The target was an SH3 domain-containing protein from Enterobacterales.

Target sequence: MNKLLTSLSILLFASYSYANNTNHISDNIKYGPLTEEEEVAVKSWVSNALKDGDSAKFKLGDKVISINGEPEPVYCGLVNAKNSYGAYSGWVIFKSFVARNAYGKIIAPVEIGIKHGDDPAMQIGDGKIFEKVLFDMCLEKGFFKGNYLNKELIGEKKN

Starting minibinder: MFFAEMTPEDLLEELEALGVDLDNIIELREFLHSMSEVDQRVIKYYLEEDEYEDALKFAERRRPRAYRRLKKKFKSPEELAFVVYVILVLS

In silico complex, binder last:
Amino acid sequence: MNKLLTSLSILLFASYSYANNTNHISDNIKYGPLTEEEEVAVKSWVSNALKDGDSAKFKLGDKVISINGEPEPVYCGLVNAKNSYGAYSGWVIFKSFVARNAYGKIIAPVEIGIKHGDDPAMQIGDGKIFEKVLFDMCLEKGFFKGNYLNKELIGEKKN
Amino acid sequence: MFFAEMTPEDLLEELEALGVDLDNIIELREFLHSMSEVDQRVIKYYLEEDEYEDALKFAERRRPRAYRRLKKKFKSPEELAFVVYVILVLS
Repeated sequence: MNKLLTSLSILLFASYSYANNTNHISDNIKYGPLTEEEEVAVKSWVSNALKDGDSAKFKLGDKVISINGEPEPVYCGLVNAKNSYGAYSGWVIFKSFVARNAYGKIIAPVEIGIKHGDDPAMQIGDGKIFEKVLFDMCLEKGFFKGNYLNKELIGEKKN
Repeated sequence: MFFAEMTPEDLLEELEALGVDLDNIIELREFLHSMSEVDQRVIKYYLEEDEYEDALKFAERRRPRAYRRLKKKFKSPEELAFVVYVILVLS
């Protein structure tokens, strides 16, 4: 009984996703500029996710256009804002999801690759796992290829 | 045992051997899918590095009430971590 149910559940999930994603990522990725509305939304949502968002500086490259001609809703870039000492501490990754909400407004919910002092989950480990995960997810979508951005934020030498 | 060394077939065989209630697997899947894709990847990364304590601590800090309810439905932290990994790899 458990074997049948487990096998059916996994067949439904495992076969559906994996082959298509691999084939599409490697081919025919195109890039285009953010619209003004998209840029405003991205900057606003990133700034609001930071303690000192008013100080934020941005490196925003082109968005990704998927093989079917629709913009990729994931959008990644770099942000640099003042730390608690009032100094800019370096560029960090953000990963946003750019979409129109039910009211037609562009929104850009975001994850930023820095520790949030009020987020207990972000205090686990050495604090670099989250940025590594964001980089990998952004890379899978076509961002940061061809050294769009400063790799020193990602490839800090631990080895 | 390092989870990342297990094939999908190995994962399925071990899951069947554990005999975990299907309703508990479904509830755990819903819990995990309530988190962002980034958070799910973070948990999976810790499990692949054989850091299951950090993976579960991360999940607990994201959803402490739901985590405490779910924890009671599994025999051990190790069993819970394994089922989490199976869900994240195969869903």

All structures and outcomes here were computed, and none was tested by experiment.

The first mutant, p.Leu12Gly/p.Tyr45Trp/p.Arg61Asn/p.Leu90Val, came out behind the starting design in the prediction. It could not be placed reliably on the target. Binder Tyr45 had rested against target Ile129, and binder Arg61 had covered target Pro120, Ala121 and Ile124 while hydrogen-bonding to the Pro120 backbone. A short, polar asparagine may have suited that nonpolar patch poorly, and glycine tends to destabilize helices, but neither effect was isolated.

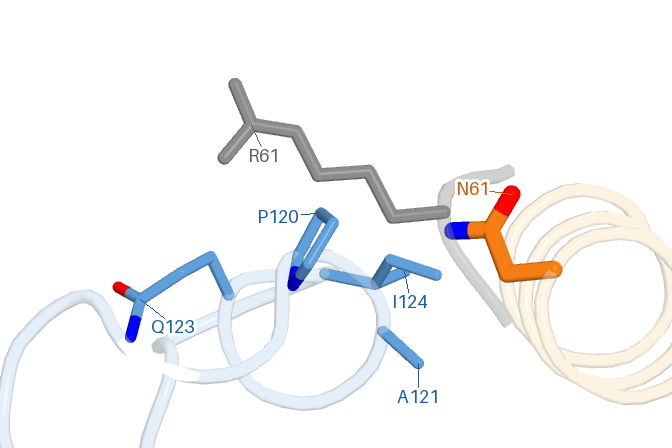
Binder p.Arg61Asn beside target Pro120, Ala121 and Ile124, with the old side chain gray, the new one orange and target residues blue. Each close-up shows one of several predicted models, with close polar atoms joined by dashes; the description keeps to bonds found in a majority of the models.

The calculation disfavored p.Glu16Trp/p.Leu22His, which yielded no trustworthy complex. These binder positions, in helices 1 and 2, had made no consistent contact with the target, so contacts did not explain the result.

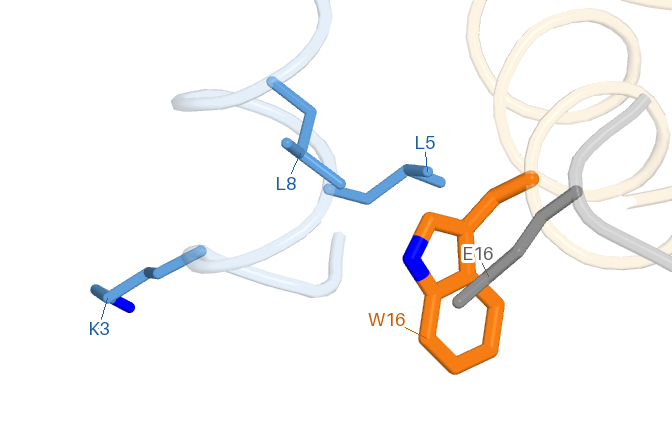
Binder p.Glu16Trp near target Lys3, Leu5 and Leu8.

Mutant p.Ser36Tyr/p.Val89Met scored below the starting design, with its placement uncertain. Binder Ser36, in the loop before helix 3, had only grazed target Glu111, and binder Val89 had no regular partner. A bulky ring may have fitted badly beside that carboxylate, although the methionine could equally have been responsible.

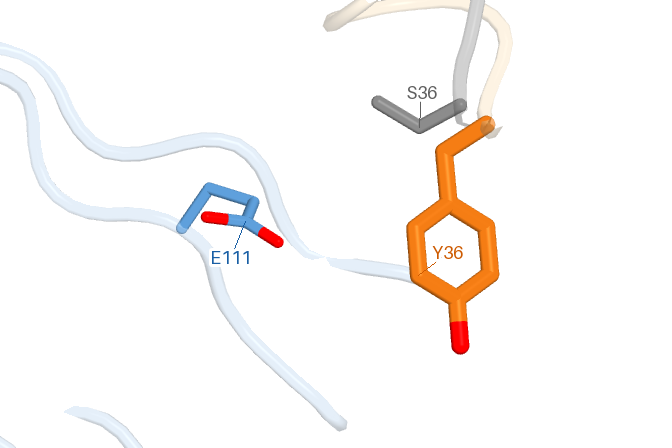
Binder p.Ser36Tyr near target Glu111.

With p.Glu5Asp/p.Val84Ile/p.Leu90Met, the prediction was essentially unchanged. In binder helix 6, Met90 lay against target Phe13 and Tyr16, where leucine had only brushed Phe13, and binder Val86 also met Phe13. The other two positions stayed out of contact. Extra nonpolar contact with the target's N-terminal helix brought no net gain.

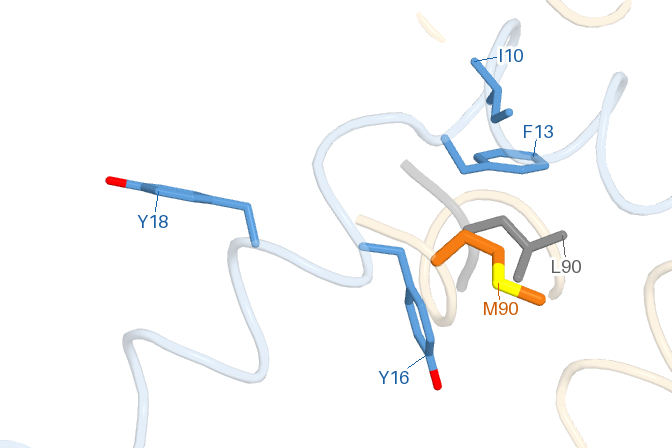
Binder p.Leu90Met near target Phe13 and Tyr16.

Mutant p.Arg61Leu/p.Leu70Ile came out ahead in the prediction and became the template, the best design so far, on which further mutants were built. Leu61, in binder helix 4, gave up arginine's backbone hydrogen bond but still covered target Pro120, Ala121 and Ile124. Leucine probably suited this surface because it offered a hydrocarbon side chain with no charge to bury. Binder Ile70 made no steady contact, though an effect within the binder remained possible.

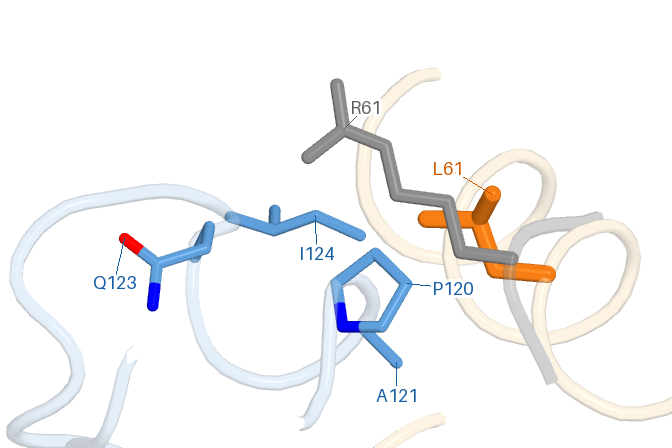
Binder p.Arg61Leu beside target Pro120, Ala121 and Ile124.

The calculation strongly disfavored p.Pro8Ile/p.Val42Phe/p.Tyr45His/p.Tyr46Ile, and no dependable binding mode emerged. Three replacements fell in binder helix 3. There, Val42 had fitted against target Phe130 and Val133; Tyr45 had spanned target Ile129, Lys132, Val133 and Asp136, hydrogen-bonding to the last; and Tyr46 had contacted target Ile124 and Ile129, with a hydrogen bond to the Ile124 backbone. Enlarging the valine while shrinking both tyrosines plausibly spoiled the fit.

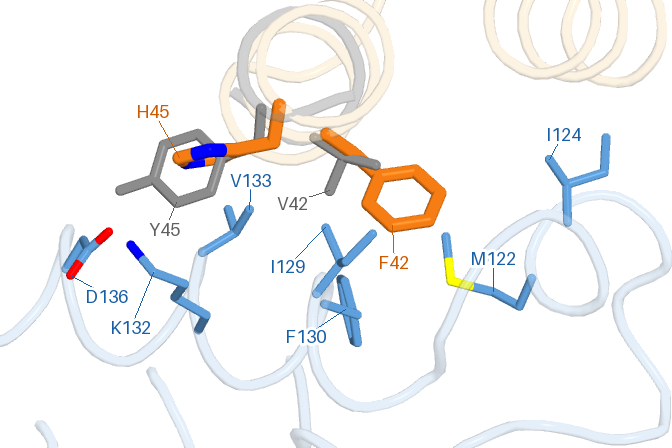
Binder p.Val42Phe/p.Tyr45His near target Ile129, Phe130, Lys132, Val133 and Asp136.

Mutant p.Asn24Asp/p.Arg29Leu/p.Ser36Lys/p.Phe58Tyr was predicted to improve binding, and all four replacements entered the template. Binder Lys36 formed a salt bridge with target Glu111, which serine had hardly reached. Binder Tyr58 kept phenylalanine's contacts with target Ala121 and Ile124, while positions 24 and 29 made little or no contact. The charge pair was the most visible explanation, though unproven, and the gain came despite lost contacts with target Leu5, Leu8 and Val133.

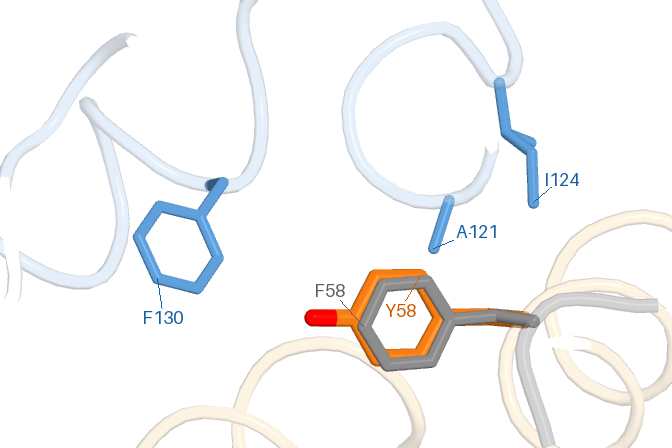
Binder p.Phe58Tyr near target Ala121, Ile124 and Phe130.

Mutant p.Tyr46Trp/p.Leu61His scored below the template. Binder Trp46 lost tyrosine's backbone hydrogen bond but added target Gly125 to its contacts with Ile124 and Ile129. Binder His61 kept target Ala121 and Ile124 but let go of Pro120. Either the missing bond or a polar imidazole on the nonpolar patch could have been the cost.

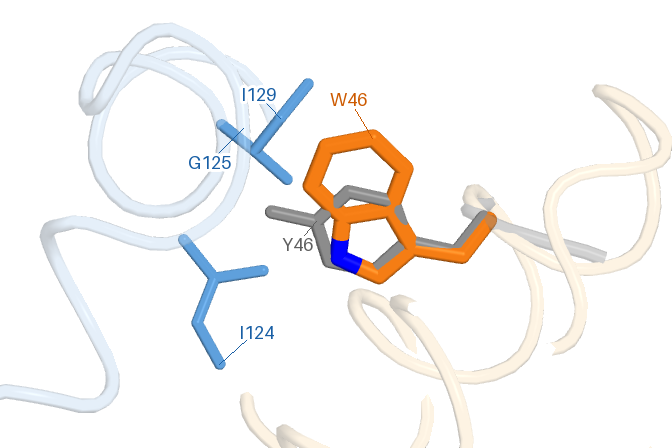
Binder p.Tyr46Trp near target Ile124, Gly125 and Ile129.

The calculation favored p.Tyr45Phe/p.Tyr46Trp/p.Asp54Asn, which became the template. Binder Trp46 again spread over target Ile124, Gly125 and Ile129, suggesting that histidine had been the liability in the previous mutant. Binder Phe45 retained target Ile129 and Lys132, and binder Asn54 retained target Ile124. Removing a hydroxyl and a charge beside these isoleucines may have made them easier to bury. Binder Glu16 also gained a hydrogen bond to target Asn2.

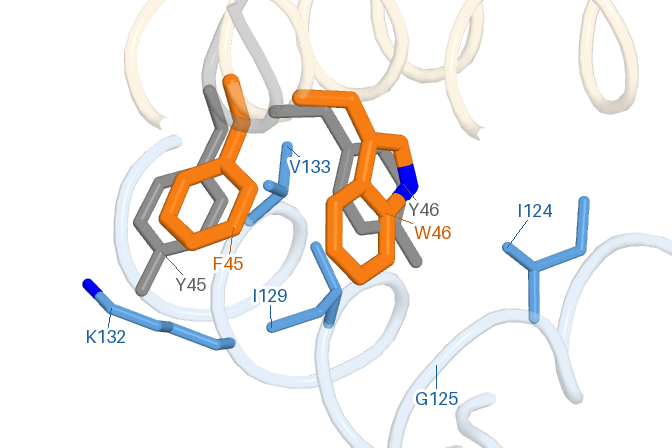
Binder p.Tyr46Trp/p.Tyr45Phe near target Ile124, Gly125, Ile129 and Lys132.

Mutant p.Pro8Thr/p.Gly19Val/p.Leu61Phe scored level with the template, which was kept. Binder Phe61 reached target Ile124 as well as Pro120 and Ala121, so the patch apparently accepted a larger hydrophobe. Binder Val19 found no partner, and binder positions 8 and 90 both left target Tyr16. The hydrogen bond to target Asn2 also disappeared, without a net penalty.

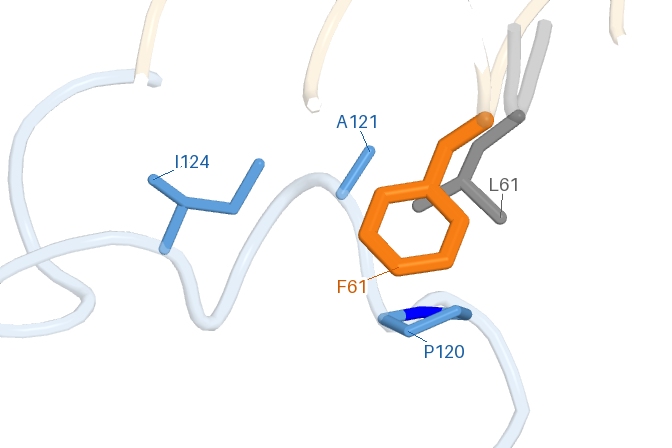
Binder p.Leu61Phe beside target Pro120, Ala121 and Ile124.

Mutant p.Glu16Asp/p.Trp46Phe/p.Pro64Glu/p.Leu90Glu fell behind in the prediction, and the binder shifted on the target. Binder Phe46 touched the same three residues as tryptophan, though with a smaller ring. Binder Asp16 lost target Asn2 and Leu5, and binder Glu90 merely skimmed target Leu12, where leucine had engaged Leu12 and Tyr16. Position 64 stayed out of contact. A carboxylate facing the target's hydrophobic N-terminal helix was one plausible cost.

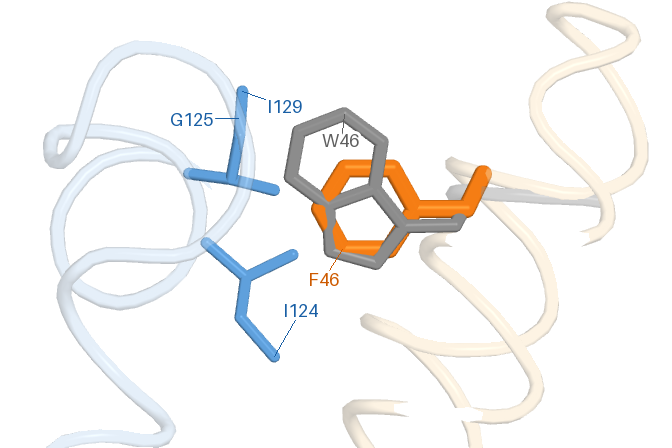
Binder p.Trp46Phe near target Ile124, Gly125 and Ile129.

The pair p.Glu37Met/p.Tyr58Leu was predicted to impair binding. Binder Met37 only brushed target Met137, against which glutamate had nestled. Binder Leu58 kept target Ile124 but traded Ala121 for Phe130, and binder Val38, Phe45 and Trp46 each lost a contact. The ring at position 58 may have helped to seat helix 3.

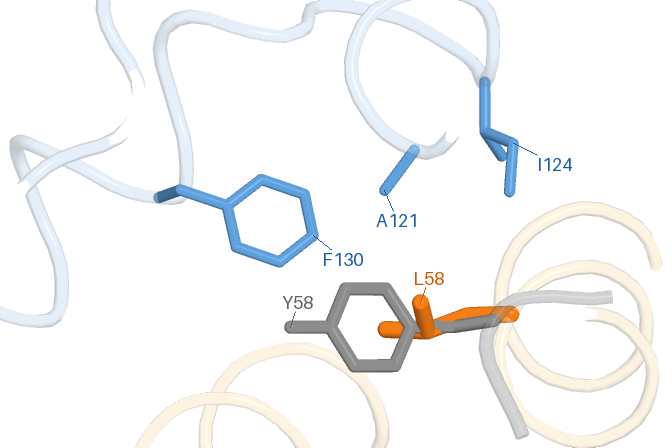
Binder p.Tyr58Leu near target Ala121, Ile124 and Phe130.

Mutant p.Arg41Ala/p.Lys57Pro/p.Arg62Lys/p.Leu90Phe came out far behind in the prediction. Binder Ala41 lost arginine's salt bridge to target Glu140 and most of its contact with Val133 and Met137. Binder Pro57 nearly left target Ile124 and probably strained helix 4. Those two seemed the likeliest causes, since binder Lys62 preserved the salt bridge to target Asp119, and binder Phe90 added target Phe13 to Leu12 and Tyr16.

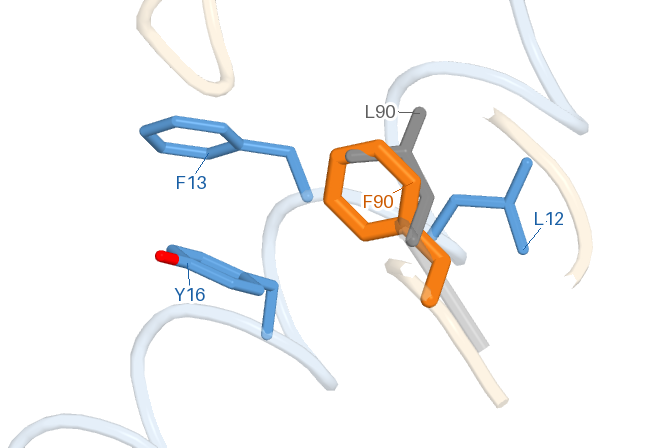
Binder p.Leu90Phe near target Leu12, Phe13 and Tyr16.

Mutant p.Glu16Met/p.Lys36Tyr/p.Glu37Lys/p.Phe45Ile scored far below the template. Binder Tyr36 still touched target Glu111 but could not form a salt bridge. Binder Lys37 scarcely reached target Met137, and binder Ile45 kept target Ile129 but lost Lys132. Binder Met16 held target Leu5 without the hydrogen bond to Asn2. The losses in and just before helix 3 may have compounded one another.

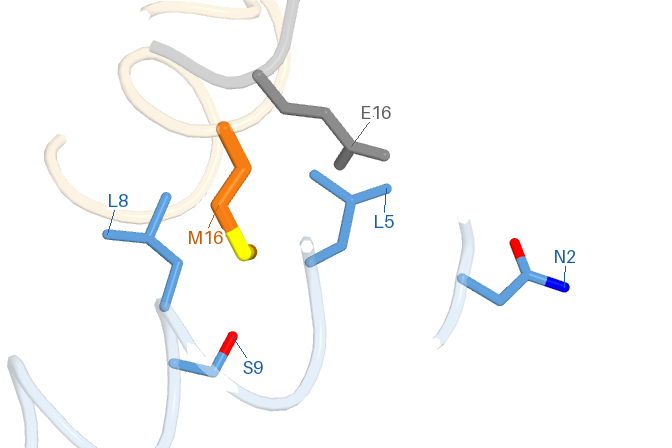
Binder p.Glu16Met near target Asn2, Leu5 and Leu8.

The prediction also put p.Glu16Ile/p.Glu37Met/p.Arg62Ile/p.Ser91Arg far behind. Binder Ile62 lay against target Pro120 in place of arginine's salt bridge to Asp119, and neighboring Leu61 lost target Ala121. Binder Met37 again made only slight contact with target Met137, while binder Ile16 and Arg91 had no stable partners. A hydrophobe at position 62 seemed a poor substitute for the charge pair, although it was not tested alone.

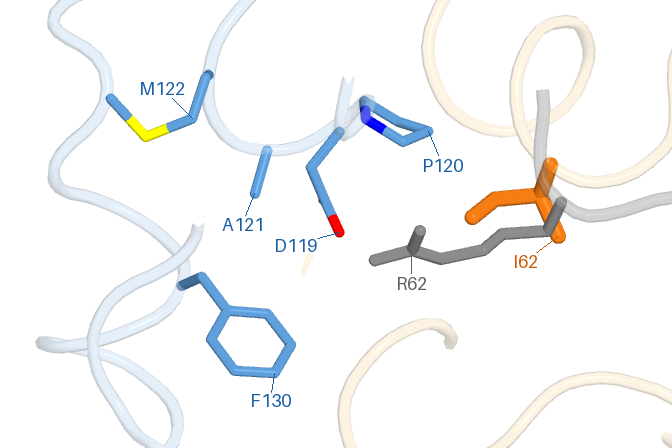
Binder p.Arg62Ile near target Asp119, Pro120 and Ala121.

Mutant p.Glu37Gln/p.Phe45Tyr/p.Tyr58Phe was heavily disfavored by the calculation, conservative as it looked. Binder Gln37 loosened from target Met137, binder Tyr45 lacked the contact with target Lys132, and binder Phe58 added target Met122. Binder Arg41 and Val42 lost target Val133 and Phe130, respectively. These changes did not readily explain so large a drop. Even glutamine failed to reproduce glutamate's contact, hinting that the charge helped to position residue 37.

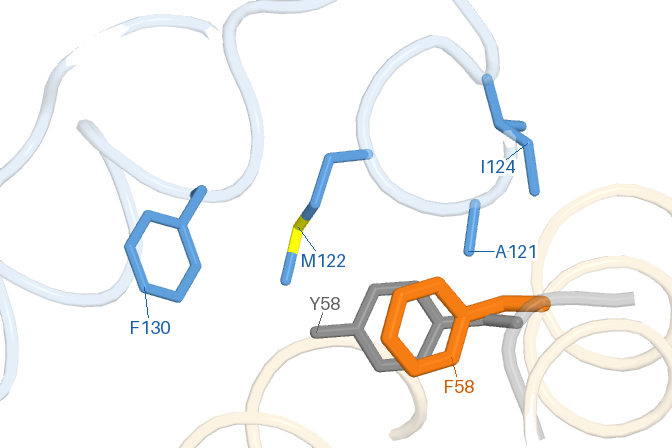
Binder p.Tyr58Phe near target Ala121, Met122 and Ile124.

Mutant p.Lys36Ser/p.Phe45Tyr, which restored two starting residues, scored below the template. Binder Ser36 gave up the salt bridge to target Glu111, whereas binder Tyr45 met target Ile129 and Lys132 just as phenylalanine had. This pointed to the value of the lysine, without excluding a cost from the hydroxyl.

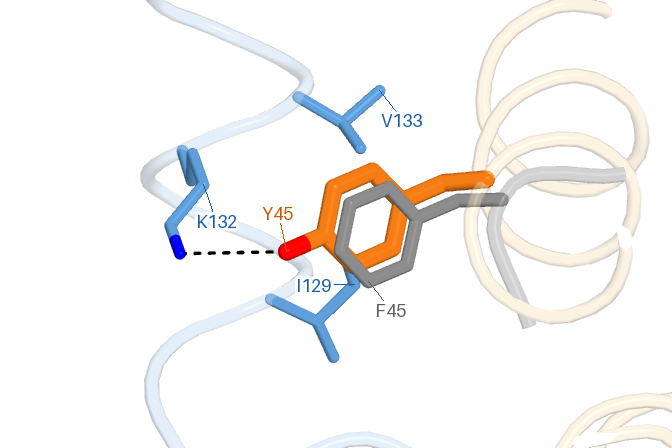
Binder p.Phe45Tyr near target Ile129, Lys132 and Val133.

Mutant p.Glu16Met/p.Leu90Ile came out about even in the prediction, and the template was retained. Neither new side chain contacted the target consistently, and binder Leu22 and Ile25 lost target Leu8. Contacts with the target's N-terminal helix therefore appeared largely dispensable, which also weakened the case against the glutamate at position 90.

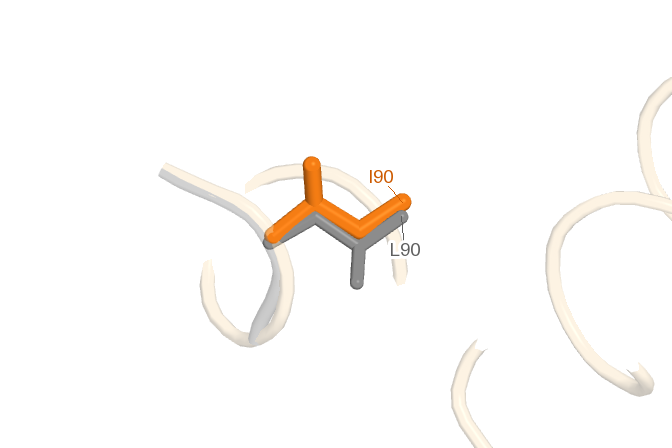
Binder p.Leu90Ile, with the old binder overlaid on the new pose and no target residue close enough to draw.

The best design overall carried p.Asn24Asp/p.Arg29Leu/p.Ser36Lys/p.Tyr45Phe/p.Tyr46Trp/p.Asp54Asn/p.Phe58Tyr/p.Arg61Leu/p.Leu70Ile. It scored far above the start, and its interface was modelled with confidence.

Final sequence: MFFAEMTPEDLLEELEALGVDLDDIIELLEFLHSMKEVDQRVIKFWLEEDEYENALKYAELRRPRAYRRIKKKFKSPEELAFVVYVILVLS

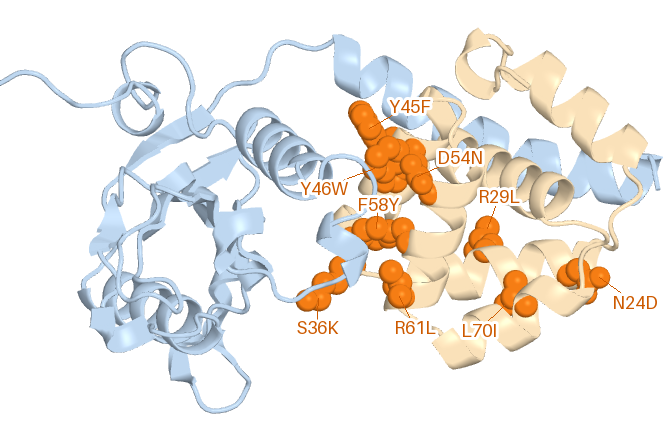
The final complex, with the target pale blue, the binder pale orange and side chains that differ from the start as orange spheres.

The predictions favored a binder whose helices 3 and 4 covered the target's nonpolar surface from Pro120 to Met137. In helix 3, that meant compact valines at 38 and 42 against target Phe130 and its neighbors, phenylalanine at 45 against target Ile129 and Lys132, and tryptophan at 46 across target Ile124, Gly125 and Ile129. In helix 4, it meant tyrosine at 58 against target Ala121 and Ile124, leucine or phenylalanine at 61 over target Pro120, and Asn54 and Lys57 beside target Ile124. Around this core, the calculation favored positive side chains facing the target's acids: binder Lys36 with Glu111, binder Arg41 with Glu140 and binder Arg62 with Asp119. Binder Glu37 was best left alone, since every mutant replacing it fell behind.

Because replacements always came in groups, each preference remained an inference. The predictions argued against breaking those salt bridges, shrinking the aromatic residues, putting asparagine or histidine at 61, or placing proline within helix 4. Added contact with the target's N-terminal helix brought no predicted benefit.